# Antibody Fv design against a 2Fe-2S ferredoxin-type protein

The target was a 2Fe-2S ferredoxin-type domain-containing protein from the Bacteroidota/Chlorobiota group.

Target sequence: MSRLVKVKLYGENYTIEVESDESILQAAFRAGLDPPFSCQVGVCGSCMAKLESGQVVMDERDALTDEEIDNGFILTCQSHPITDDCYVNYDF

Starting Fv, with heavy (HC) and light (LC) chains each numbered sequentially: VH: QVQLVQSGAEVKKPGASVKVSCRASGYTLSRFAVHWVRQAPGQGLEWMGWSLPIFGDTNYTQKFQGRVTLTTDTSINTAYMELSRLRPDDTAVYYCARLGEALREGESNAPWGQGTLVTVSS VL: QSVLTQPPSASGSPGQSVTISCTGTSNDVGILTLVSWYQHHPGKAPKLMIYEVSKRPSGVPDRFSGSKSGNTASLTVSGLQAEDEADYYCNSNLENFQYVFGGGTKLTVL

Structure prediction before any mutation:
């Protein structure tokens, strides 16, 4: 199953398709976007974005503080959408 | 200028293999999915597969799994498609391409290679 | 698996409008999937005309437009010109990281 996710990156808005067995970051690269990342294992904040709407599940979240999570930040390299209304903002 | 330039035409016998190269210039090939698409004479475009070297991901249609291998040599910014156990119905023009799933405003196009004719005959 | 069905041909006179359809026939999720349209002149590489259902790349004339309703996407070419004579293909994502092209439509400008 896949979901459409809206992405704001470098001042532009996009719509990408995210398969259930890939992260939002992986789907963004597959779609031709070039978002920031580094480790991909959840230990650095380079793939961080703000989730403006929708819900995700994260495989690992150690690079985020509890305050950041409460404020809607996600690690896109670890995130999988679980609702159809996800809007991911890299320009936070 | 962003370009994909493919290797030249090939003539092969049934049972052989062919390896088509696709060199990118004007961008780093490993950060984008490279798609392979073919067109047999009188037929439409047929998607074969993609590779995304930055993550080591590849995908093919089931039709080509077991016969197609997609690789990349990042030192020369070049992708390869190898098709084995060739049959006469593999005769086609083979393209490498970035498909235009998302473009930044102002991007002119997702590039395609010029195509490589592979002819399989005895 | 879905199959995208296009009419094999379409035609119009200079200055007219023509719409080419692309219909998913497998009832995969019915709601698309992002759709792209490619123009293919014989002897040249395909050229992207529409992406994300209705967006145009820079340099594509605004007489090309795309839309979707249900499981059918449409490419409309208005103000037909002789150079619009080409084959047109829709392209869509499928499940499991797959992609598919429609069978193609040969557009003739009369």
């Amino acid at each position: 199953m896949s979901r459409l996710v809206k992405v704001k990156l470098y001042g532009e808005n996009y719509t990408i398709e995210v398969e259930s067995d890939e992260s939002i970051l992986q789907a963004a690269f597959r779609a031709g976007l070039d978002p920031p990342f580094s480790c991909q294992v959840g230990v650095c904040g380079s793939c961080m974005a703000k989730l403006e709407s929708g819900q995700v599940v994260m495989d690992e979240r150690d690079a985020l503080t509890d305050e950041e999570i409460d404020n809607g930040f996600i690690l896109t390299c670890q995130s999988h959408p679980i609702t159809d209304d996800c809007y991911v903002n890299y320009d936070f | 200028q962003v370009q994909l330039v493919q290797s030249g035409a090939e003539v092969k016998k049934p049972g052989a293999s062919v390896k088509v190269s696709c060199r990118a210039s004007g961008y780093t090939l490993s950060r984008f999915a490279v798609h392979w698409v073919r067109q047999a004479p009188g037929q439409g475009l047929e998607w074969m597969g993609w590779s995304l070297p930055i993550f080591g991901d590849t995908n093919y249609t089931q039709k080509f799994q077991g016969r197609v291998t997609l690789t990349t040599d990042t030192s020369i910014n070049t992708a390869y498609m190898e098709l084995s156990r060739l049959r006469p119905d593999d005769t086609a023009v083979y393209y490498c391409a970035r498909l235009g799933e998302a473009l930044r405003e102002g991007e002119s196009n997702a590039p395609w290679g010029q195509g490589t004719l592979v002819t399989v005959s005895s | 698996q879905s199959v995208l069905t296009q009419p094999p041909s379409a035609s119009g006179s200079p200055g007219q409008s023509v719409t080419i359809s692309c219909t998913g026939t497998s009832n995969d999720v019915g709601i698309l999937t992002l759709v792209s349209w490619y123009q293919h002149h014989p002897g040249k590489a395909p050229k992207l005309m529409i992406y994300e259902v209705s967006k145009r790349p820079s340099g594509v004339p605004d007489r090309f437009s795309g839309s979707k309703s249900g499981n059918t996407a449409s490419l409309t070419v208005s103000g037909l010109q002789a150079e619009d004579e080409a084959d047109y293909y829709c392209n869509s994502n499928l499940e499991n990281f797959q992609y598919v092209f429609g069978g193609g439509t040969k557009l003739t400008v009369l």

All structures and effects on binding were computed, and none was tested experimentally.

## Trial 1: HC Ala102Gly, LC Thr33Glu and LC Phe97Gly

These replacements were predicted to weaken binding greatly, and the starting design remained the current lead. HC Ala102 had packed against target Ala31 and Leu33, LC Thr33 had grazed target Glu17, and LC Phe97 had lain across target Glu19, Asp21, Glu22 and Arg30. The variant had no reliable docking position. Lost packing and an added acid near target Glu17 were both plausible, but inseparable, causes.

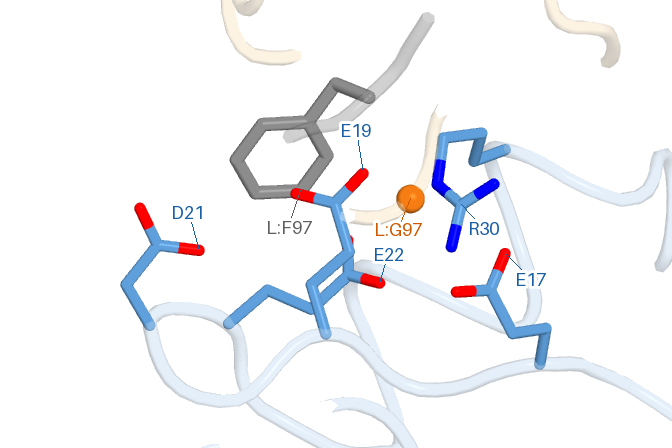
LC Phe97Gly near target Glu19, Asp21, Glu22 and Arg30, with the old side chain gray, the new one orange and target residues blue. Dashes in these pictures mark polar contacts in a single prediction; the text goes by what most predictions agree on, which may be fewer bonds.

## Trial 2: HC Glu101Gln

With this replacement, modeled binding stayed about the same, and the lead was kept. The glutamate in CDR-H3 had rested against target Ala31, which glutamine only brushed, and LC Glu52 lost its hydrogen bond to the backbone of target Thr15. The charge at HC 101 appeared to matter little.

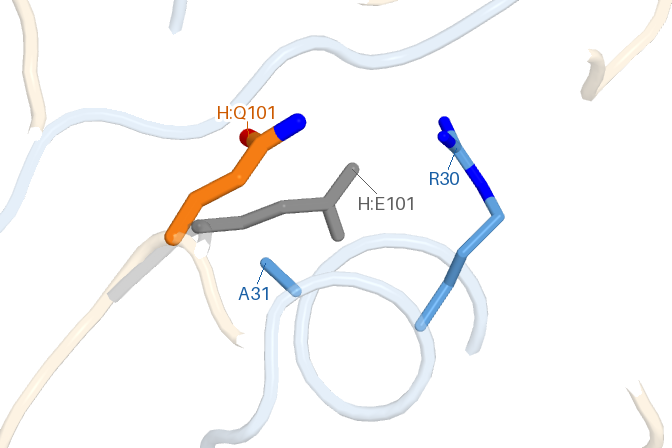
HC Glu101Gln beside target Arg30 and Ala31.

## Trial 3: HC Arg104Glu

Predicted binding was far weaker than that of the current lead, and the replacement was dropped. This CDR-H3 arginine had only skimmed target Tyr10, Tyr14 and Asp34, yet the variant could not be placed with confidence. Such light contacts did not explain the loss, although a new negative charge may have been repelled by target Asp34.

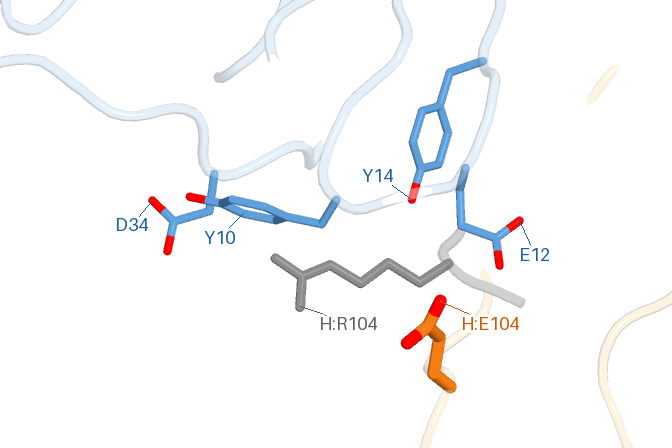
HC Arg104Glu overlaid on the earlier design's pose, with target Tyr10, Glu12, Tyr14 and Asp34.

## Trial 4: LC Asn93Tyr

The variant's modeled grip was tighter than before, and it became the current lead. The asparagine in CDR-L3 had touched and hydrogen-bonded to target Glu17. Tyrosine packed against target Glu17, Glu19 and Arg30 and hydrogen-bonded to Glu19, while HC Ala102 gained contact with target Tyr14. A broad ring with a polar tip probably suited this charged patch by covering more of it while still offering a hydrogen bond.

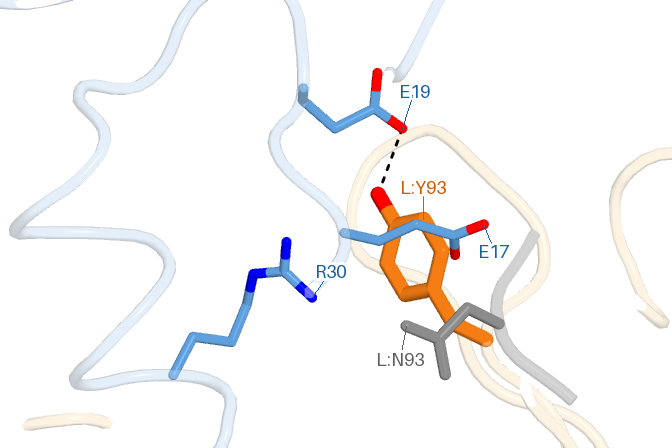
LC Asn93Tyr among target Glu17, Glu19 and Arg30.

## Trial 5: LC Leu34Val

This variant was predicted to be a much poorer binder and was set aside. The leucine in CDR-L1 had packed against target Leu4, Thr15 and Ile16, and with valine no dependable complex emerged. Valine is also hydrophobic, but being shorter and branched nearer the backbone, it probably fitted these strand residues poorly.

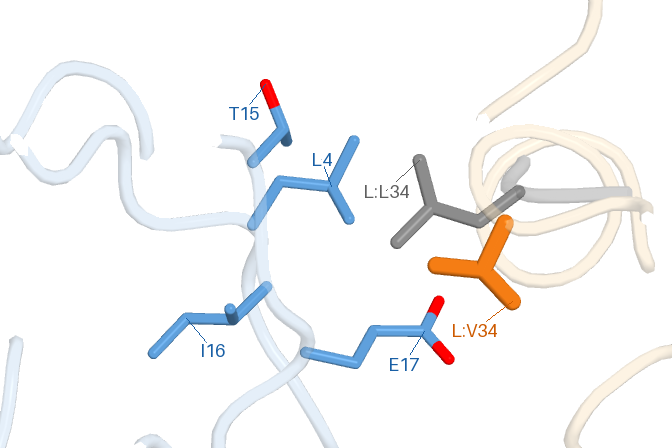
LC Leu34Val superposed on the earlier design's pose, with target Leu4, Thr15, Ile16 and Glu17.

## Trial 6: LC Tyr99Phe

Compared with the current lead, this variant showed a large loss of predicted affinity and was not kept. The CDR-L3 tyrosine had hydrogen-bonded to Arg30 on the target's helix. Phenylalanine lacks only the hydroxyl, yet the binding geometry became uncertain, suggesting that this bond helped anchor the Fv.

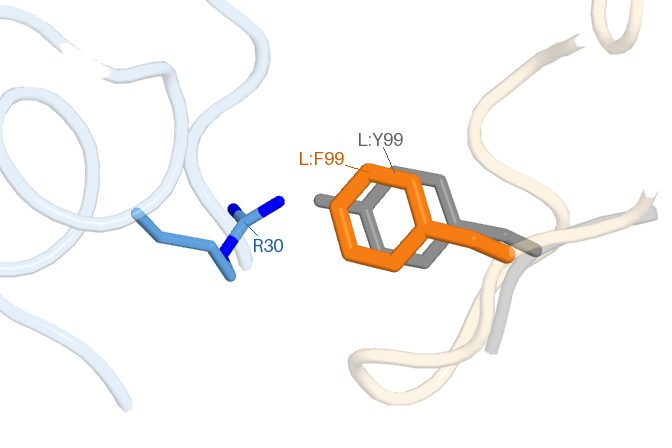
LC Tyr99Phe with target Arg30.

## Trial 7: HC Arg98Met, HC Ala102Lys and LC Tyr93Trp

The combination was predicted to weaken binding sharply and was discarded. In the lead, HC Arg98 hydrogen-bonded to the backbone of target Gly32, HC Ala102 sat against target Tyr14, Ala31 and Leu33, and LC Tyr93 bonded to target Glu19. The variant found no convincing placement. Lysine may have crowded the alanine's site, but no replacement could be singled out.

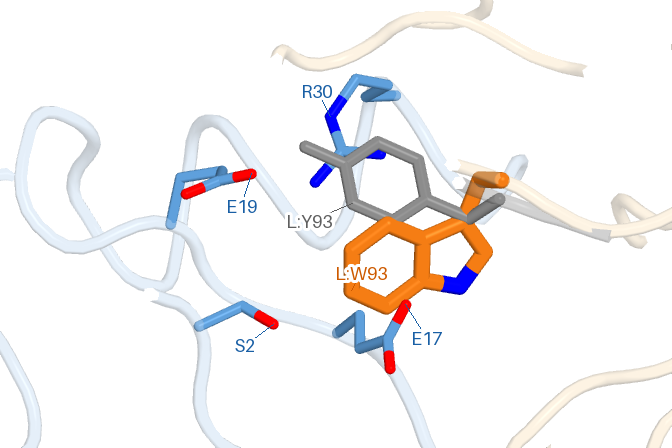
LC Tyr93Trp laid onto the earlier design's pose, with target Ser2, Glu17, Glu19 and Arg30.

## Trial 8: LC Tyr99Ser

With serine here, computed binding fell steeply, and the lead stood. As with phenylalanine, the complex could not be modeled reliably. Serine has a hydroxyl but was probably too short to reach target Arg30, so the site seemed to need both the hydroxyl and the ring that positions it.

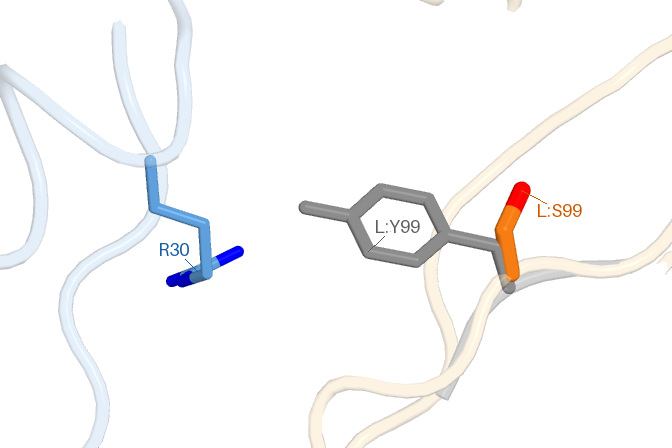
LC Tyr99Ser overlaid on the earlier design's pose, with target Arg30.

## Trial 9: LC Tyr93Arg

Predicted binding was weaker than that of the current lead, so tyrosine stayed. Arginine formed salt bridges with target Glu17 and Glu19, but put a positive charge near target Arg30, where tyrosine had packed. LC Phe97 gained a backbone hydrogen bond to target Glu19, while HC Arg98 lost its bond to target Gly32. Repulsion and the loss of the ring may have outweighed the salt bridges.

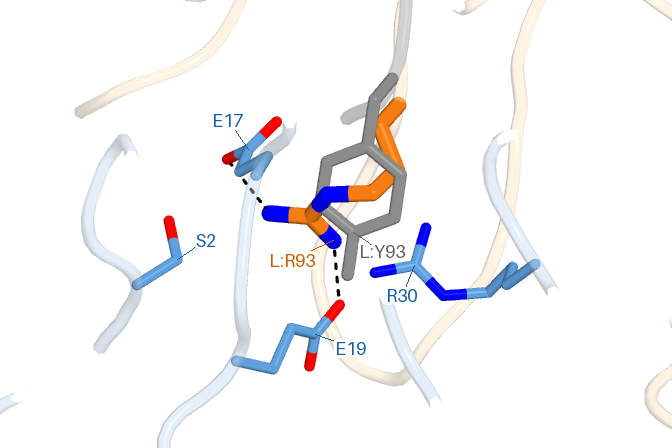
LC Tyr93Arg with target Ser2, Glu17, Glu19 and Arg30.

## Trial 10: LC Phe97Lys

The modeled hold on the target tightened, and this variant became the current lead. Like the phenylalanine in CDR-L3, lysine packed against target Glu19, Glu22 and Arg30, but it turned the contact with target Asp21 into a salt bridge. HC Arg98 lost its bond to target Gly32, and LC Tyr93 its packing on target Arg30. A long, positive side chain probably matched this acidic stretch well enough to offset those losses.

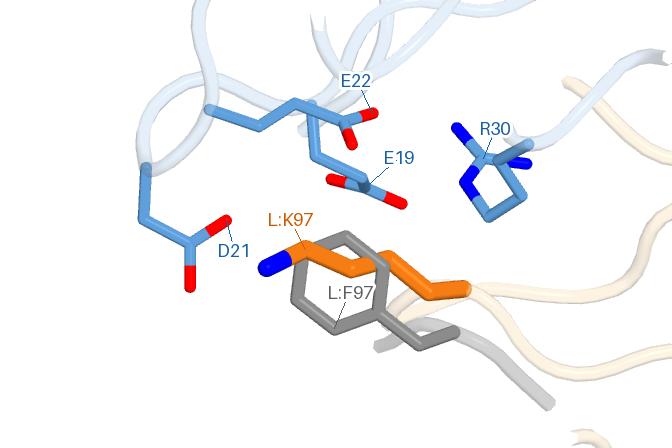
LC Phe97Lys among target Glu19, Asp21, Glu22 and Arg30.

## Trial 11: HC Ile54Asn, HC Phe55His and LC Gly30Ser

This variant was expected to bind far more poorly and was dropped. In CDR-H2, Ile54 and Phe55 had both covered target Phe29 and Phe37, with HC Phe55 also reaching target Leu25, Gln26 and Gln40. Asparagine merely grazed Phe37, and histidine held only Gln40, with a hydrogen bond. LC Ser30 made no lasting contact.

New backbone bonds to target Phe29 and Gly32 appeared elsewhere, while those from HC Ala102 to target Ala31 and LC Thr33 to target Glu17 disappeared. Uncovering the aromatic patch was the likeliest cause, though no replacement was tested alone.

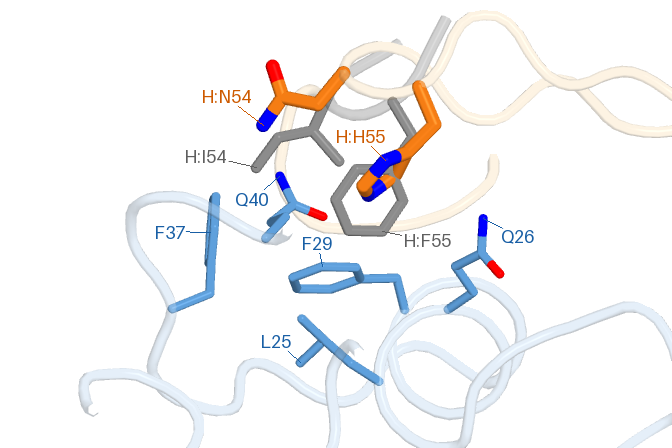
HC Phe55His and HC Ile54Asn with target Leu25, Gln26, Phe29, Phe37 and Gln40.

## Trial 12: HC Ser108Glu

The variant showed essentially no change in predicted affinity and was not adopted. Neither serine nor glutamate at this CDR-H3 position made persistent contact with the target, which probably explained why the extra charge was tolerated.

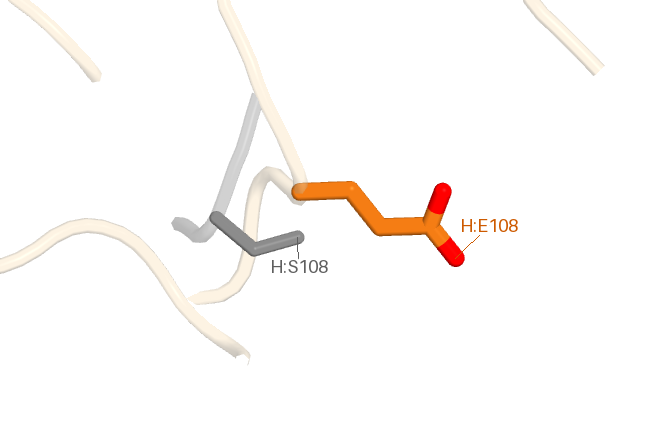
HC Ser108Glu, with no target residue near enough to be drawn.

## Trial 13: HC Glu101Val, LC Leu34Phe and LC Glu95Ser

These replacements were predicted to weaken binding severely, and the lead was retained. LC Leu34 had contacted target Leu4, Thr15, Ile16 and Glu17, whereas phenylalanine kept only Thr15. HC Val101 loosened the contact with target Ala31, and LC Ser95 skimmed target Glu19 as before. The hydrogen bonds of HC Ala102 and LC Thr33 were again lost. Together with the valine in trial 5, this suggested a shape requirement at LC 34, although the other replacements may have contributed.

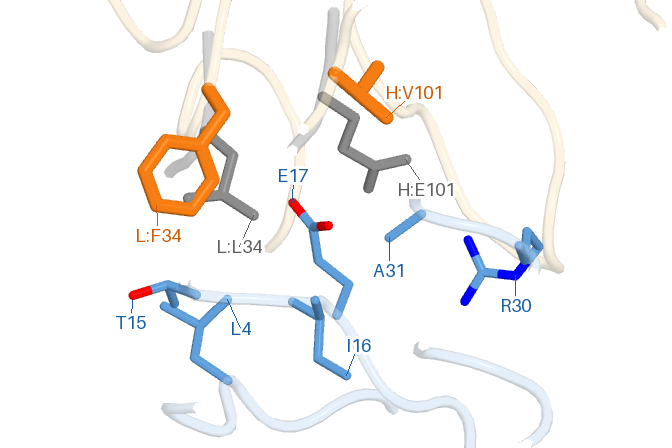
LC Leu34Phe and HC Glu101Val with target Leu4, Thr15, Ile16, Glu17, Arg30 and Ala31.

## Trial 14: HC Glu105Ser

With this replacement, modeled binding weakened, so glutamate stayed. It had packed against target Glu12 despite their like charges. Serine removed the repulsion but hardly reached Glu12, and LC Thr33 lost its hydrogen bond to target Glu17. The lost contacts were apparently worth more than the relief.

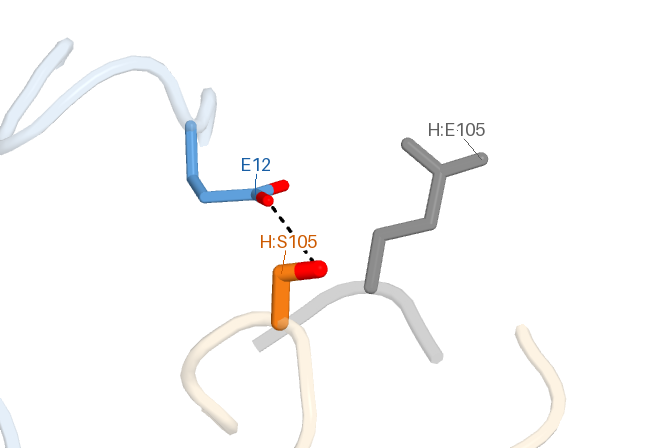
HC Glu105Ser beside target Glu12.

## Trial 15: HC Ala102Ser

Predicted binding was weaker than that of the current lead, which was kept. Alanine had packed against target Tyr14, Ala31 and Leu33, with a backbone-to-backbone hydrogen bond to Ala31. Serine retained only the Tyr14 contact. A hydroxyl probably fitted poorly in this small, nonpolar site and disturbed the backbone pairing.

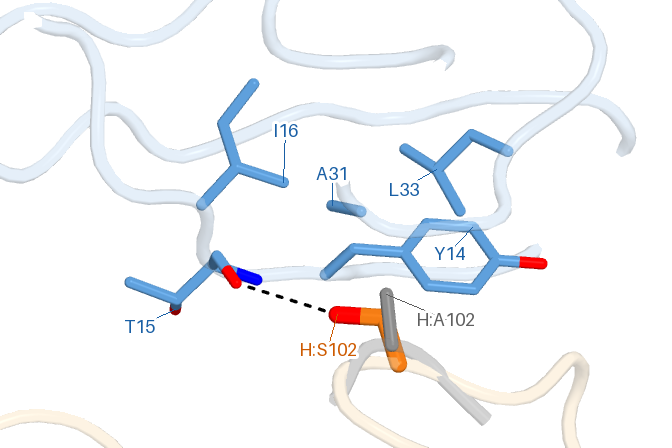
HC Ala102Ser with target Tyr14, Thr15, Ile16, Ala31 and Leu33.

## Trial 16: HC Asp57Leu

The modeled grip was no tighter or looser than before, and the lead did not change. Leucine at this CDR-H2 position packed against target Gln26, which aspartate had only brushed. The extra contact seemed too peripheral to matter.

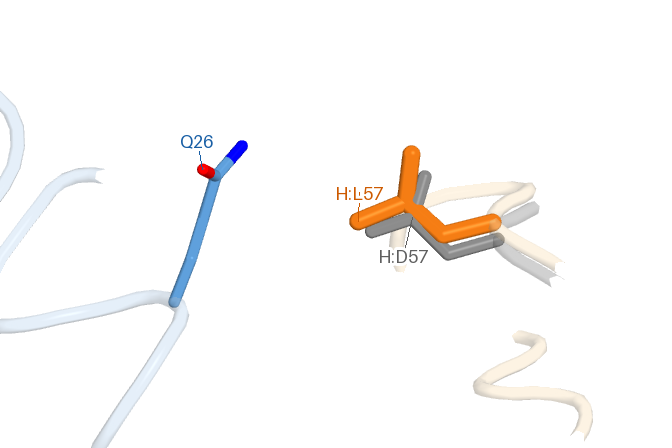
HC Asp57Leu beside target Gln26.

## Trial 17: HC Asp57Leu, LC Gly30Arg and LC Thr33Ala

This combination was predicted to be a better binder and became the current lead. In CDR-L1, Gly30 had grazed target Glu17, whereas arginine reached the backbone of target Ser2 with a hydrogen bond. LC Ala33 kept threonine's packing on target Leu4 but gave up its bond to Glu17. HC Leu57 only brushed target Gln26. Since that replacement had been neutral alone, the gain probably came from the LC pair, whose contributions could not be separated.

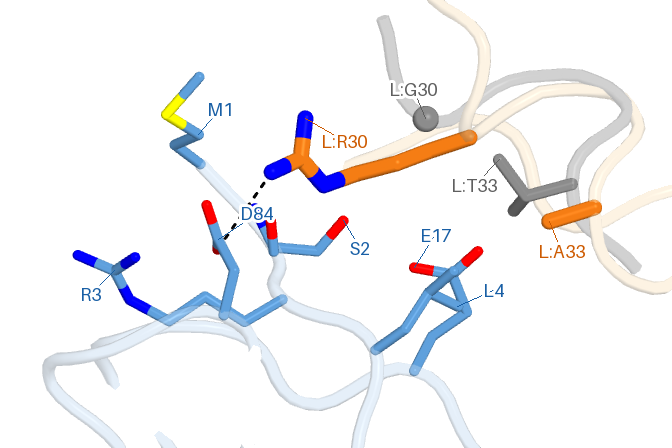
LC Thr33Ala and LC Gly30Arg with target Met1, Ser2, Arg3, Leu4, Glu17 and Asp84.

## Trial 18: HC Arg31Ser

Compared with the current lead, the variant lost predicted affinity and was not kept. The CDR-H1 arginine had formed a salt bridge with target Asp34, whereas serine only skimmed target Phe29 and Leu33. HC Arg98 regained its bond to target Gly32, which apparently did not make up for the missing charge pair.

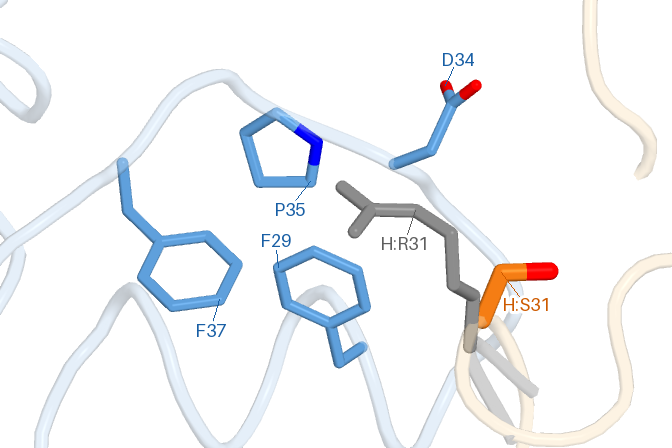
HC Arg31Ser with target Phe29, Asp34, Pro35 and Phe37.

## Final design

The best design came from trial 17 and carried HC Asp57Leu with LC Gly30Arg, Thr33Ala, Asn93Tyr and Phe97Lys. It was predicted to bind far better than the starting Fv, with a confidently modeled interface.

Final sequence: VH: QVQLVQSGAEVKKPGASVKVSCRASGYTLSRFAVHWVRQAPGQGLEWMGWSLPIFGLTNYTQKFQGRVTLTTDTSINTAYMELSRLRPDDTAVYYCARLGEALREGESNAPWGQGTLVTVSS VL: QSVLTQPPSASGSPGQSVTISCTGTSNDVRILALVSWYQHHPGKAPKLMIYEVSKRPSGVPDRFSGSKSGNTASLTVSGLQAEDEADYYCNSYLENKQYVFGGGTKLTVL

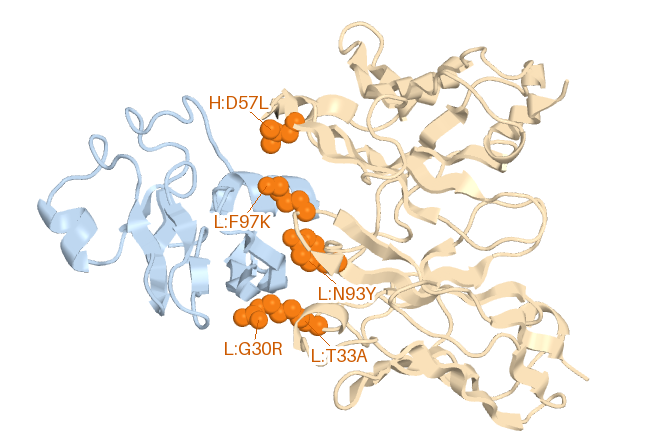
The final complex, with the target pale blue, the binder pale orange and side chains that differ from the start as orange spheres.

## What the target wanted

The predictions favored closely fitted nonpolar contacts: HC Ile54 and Phe55 over target Phe29 and Phe37, a small HC Ala102 against target Ala31 and Leu33, and LC Leu34 along target Leu4, Thr15 and Ile16. Among polar contacts, they favored LC Tyr99 bonded to target Arg30, LC Tyr93 across target Glu17 and Glu19, and positive side chains at LC 97 and HC 31 for target Asp21 and Asp34. LC Arg30 with Ala33 was favored as a pair.

They disfavored shortening LC 34 or HC 105, adding polarity at HC 102, losing the ring or hydroxyl at LC 99 and, less certainly, making HC 54 and 55 polar. Charge pairing depended on the surroundings: arginine at LC 93 fared worse despite its salt bridges, and an acid at HC 104 was strongly disfavored despite that position's slight contact.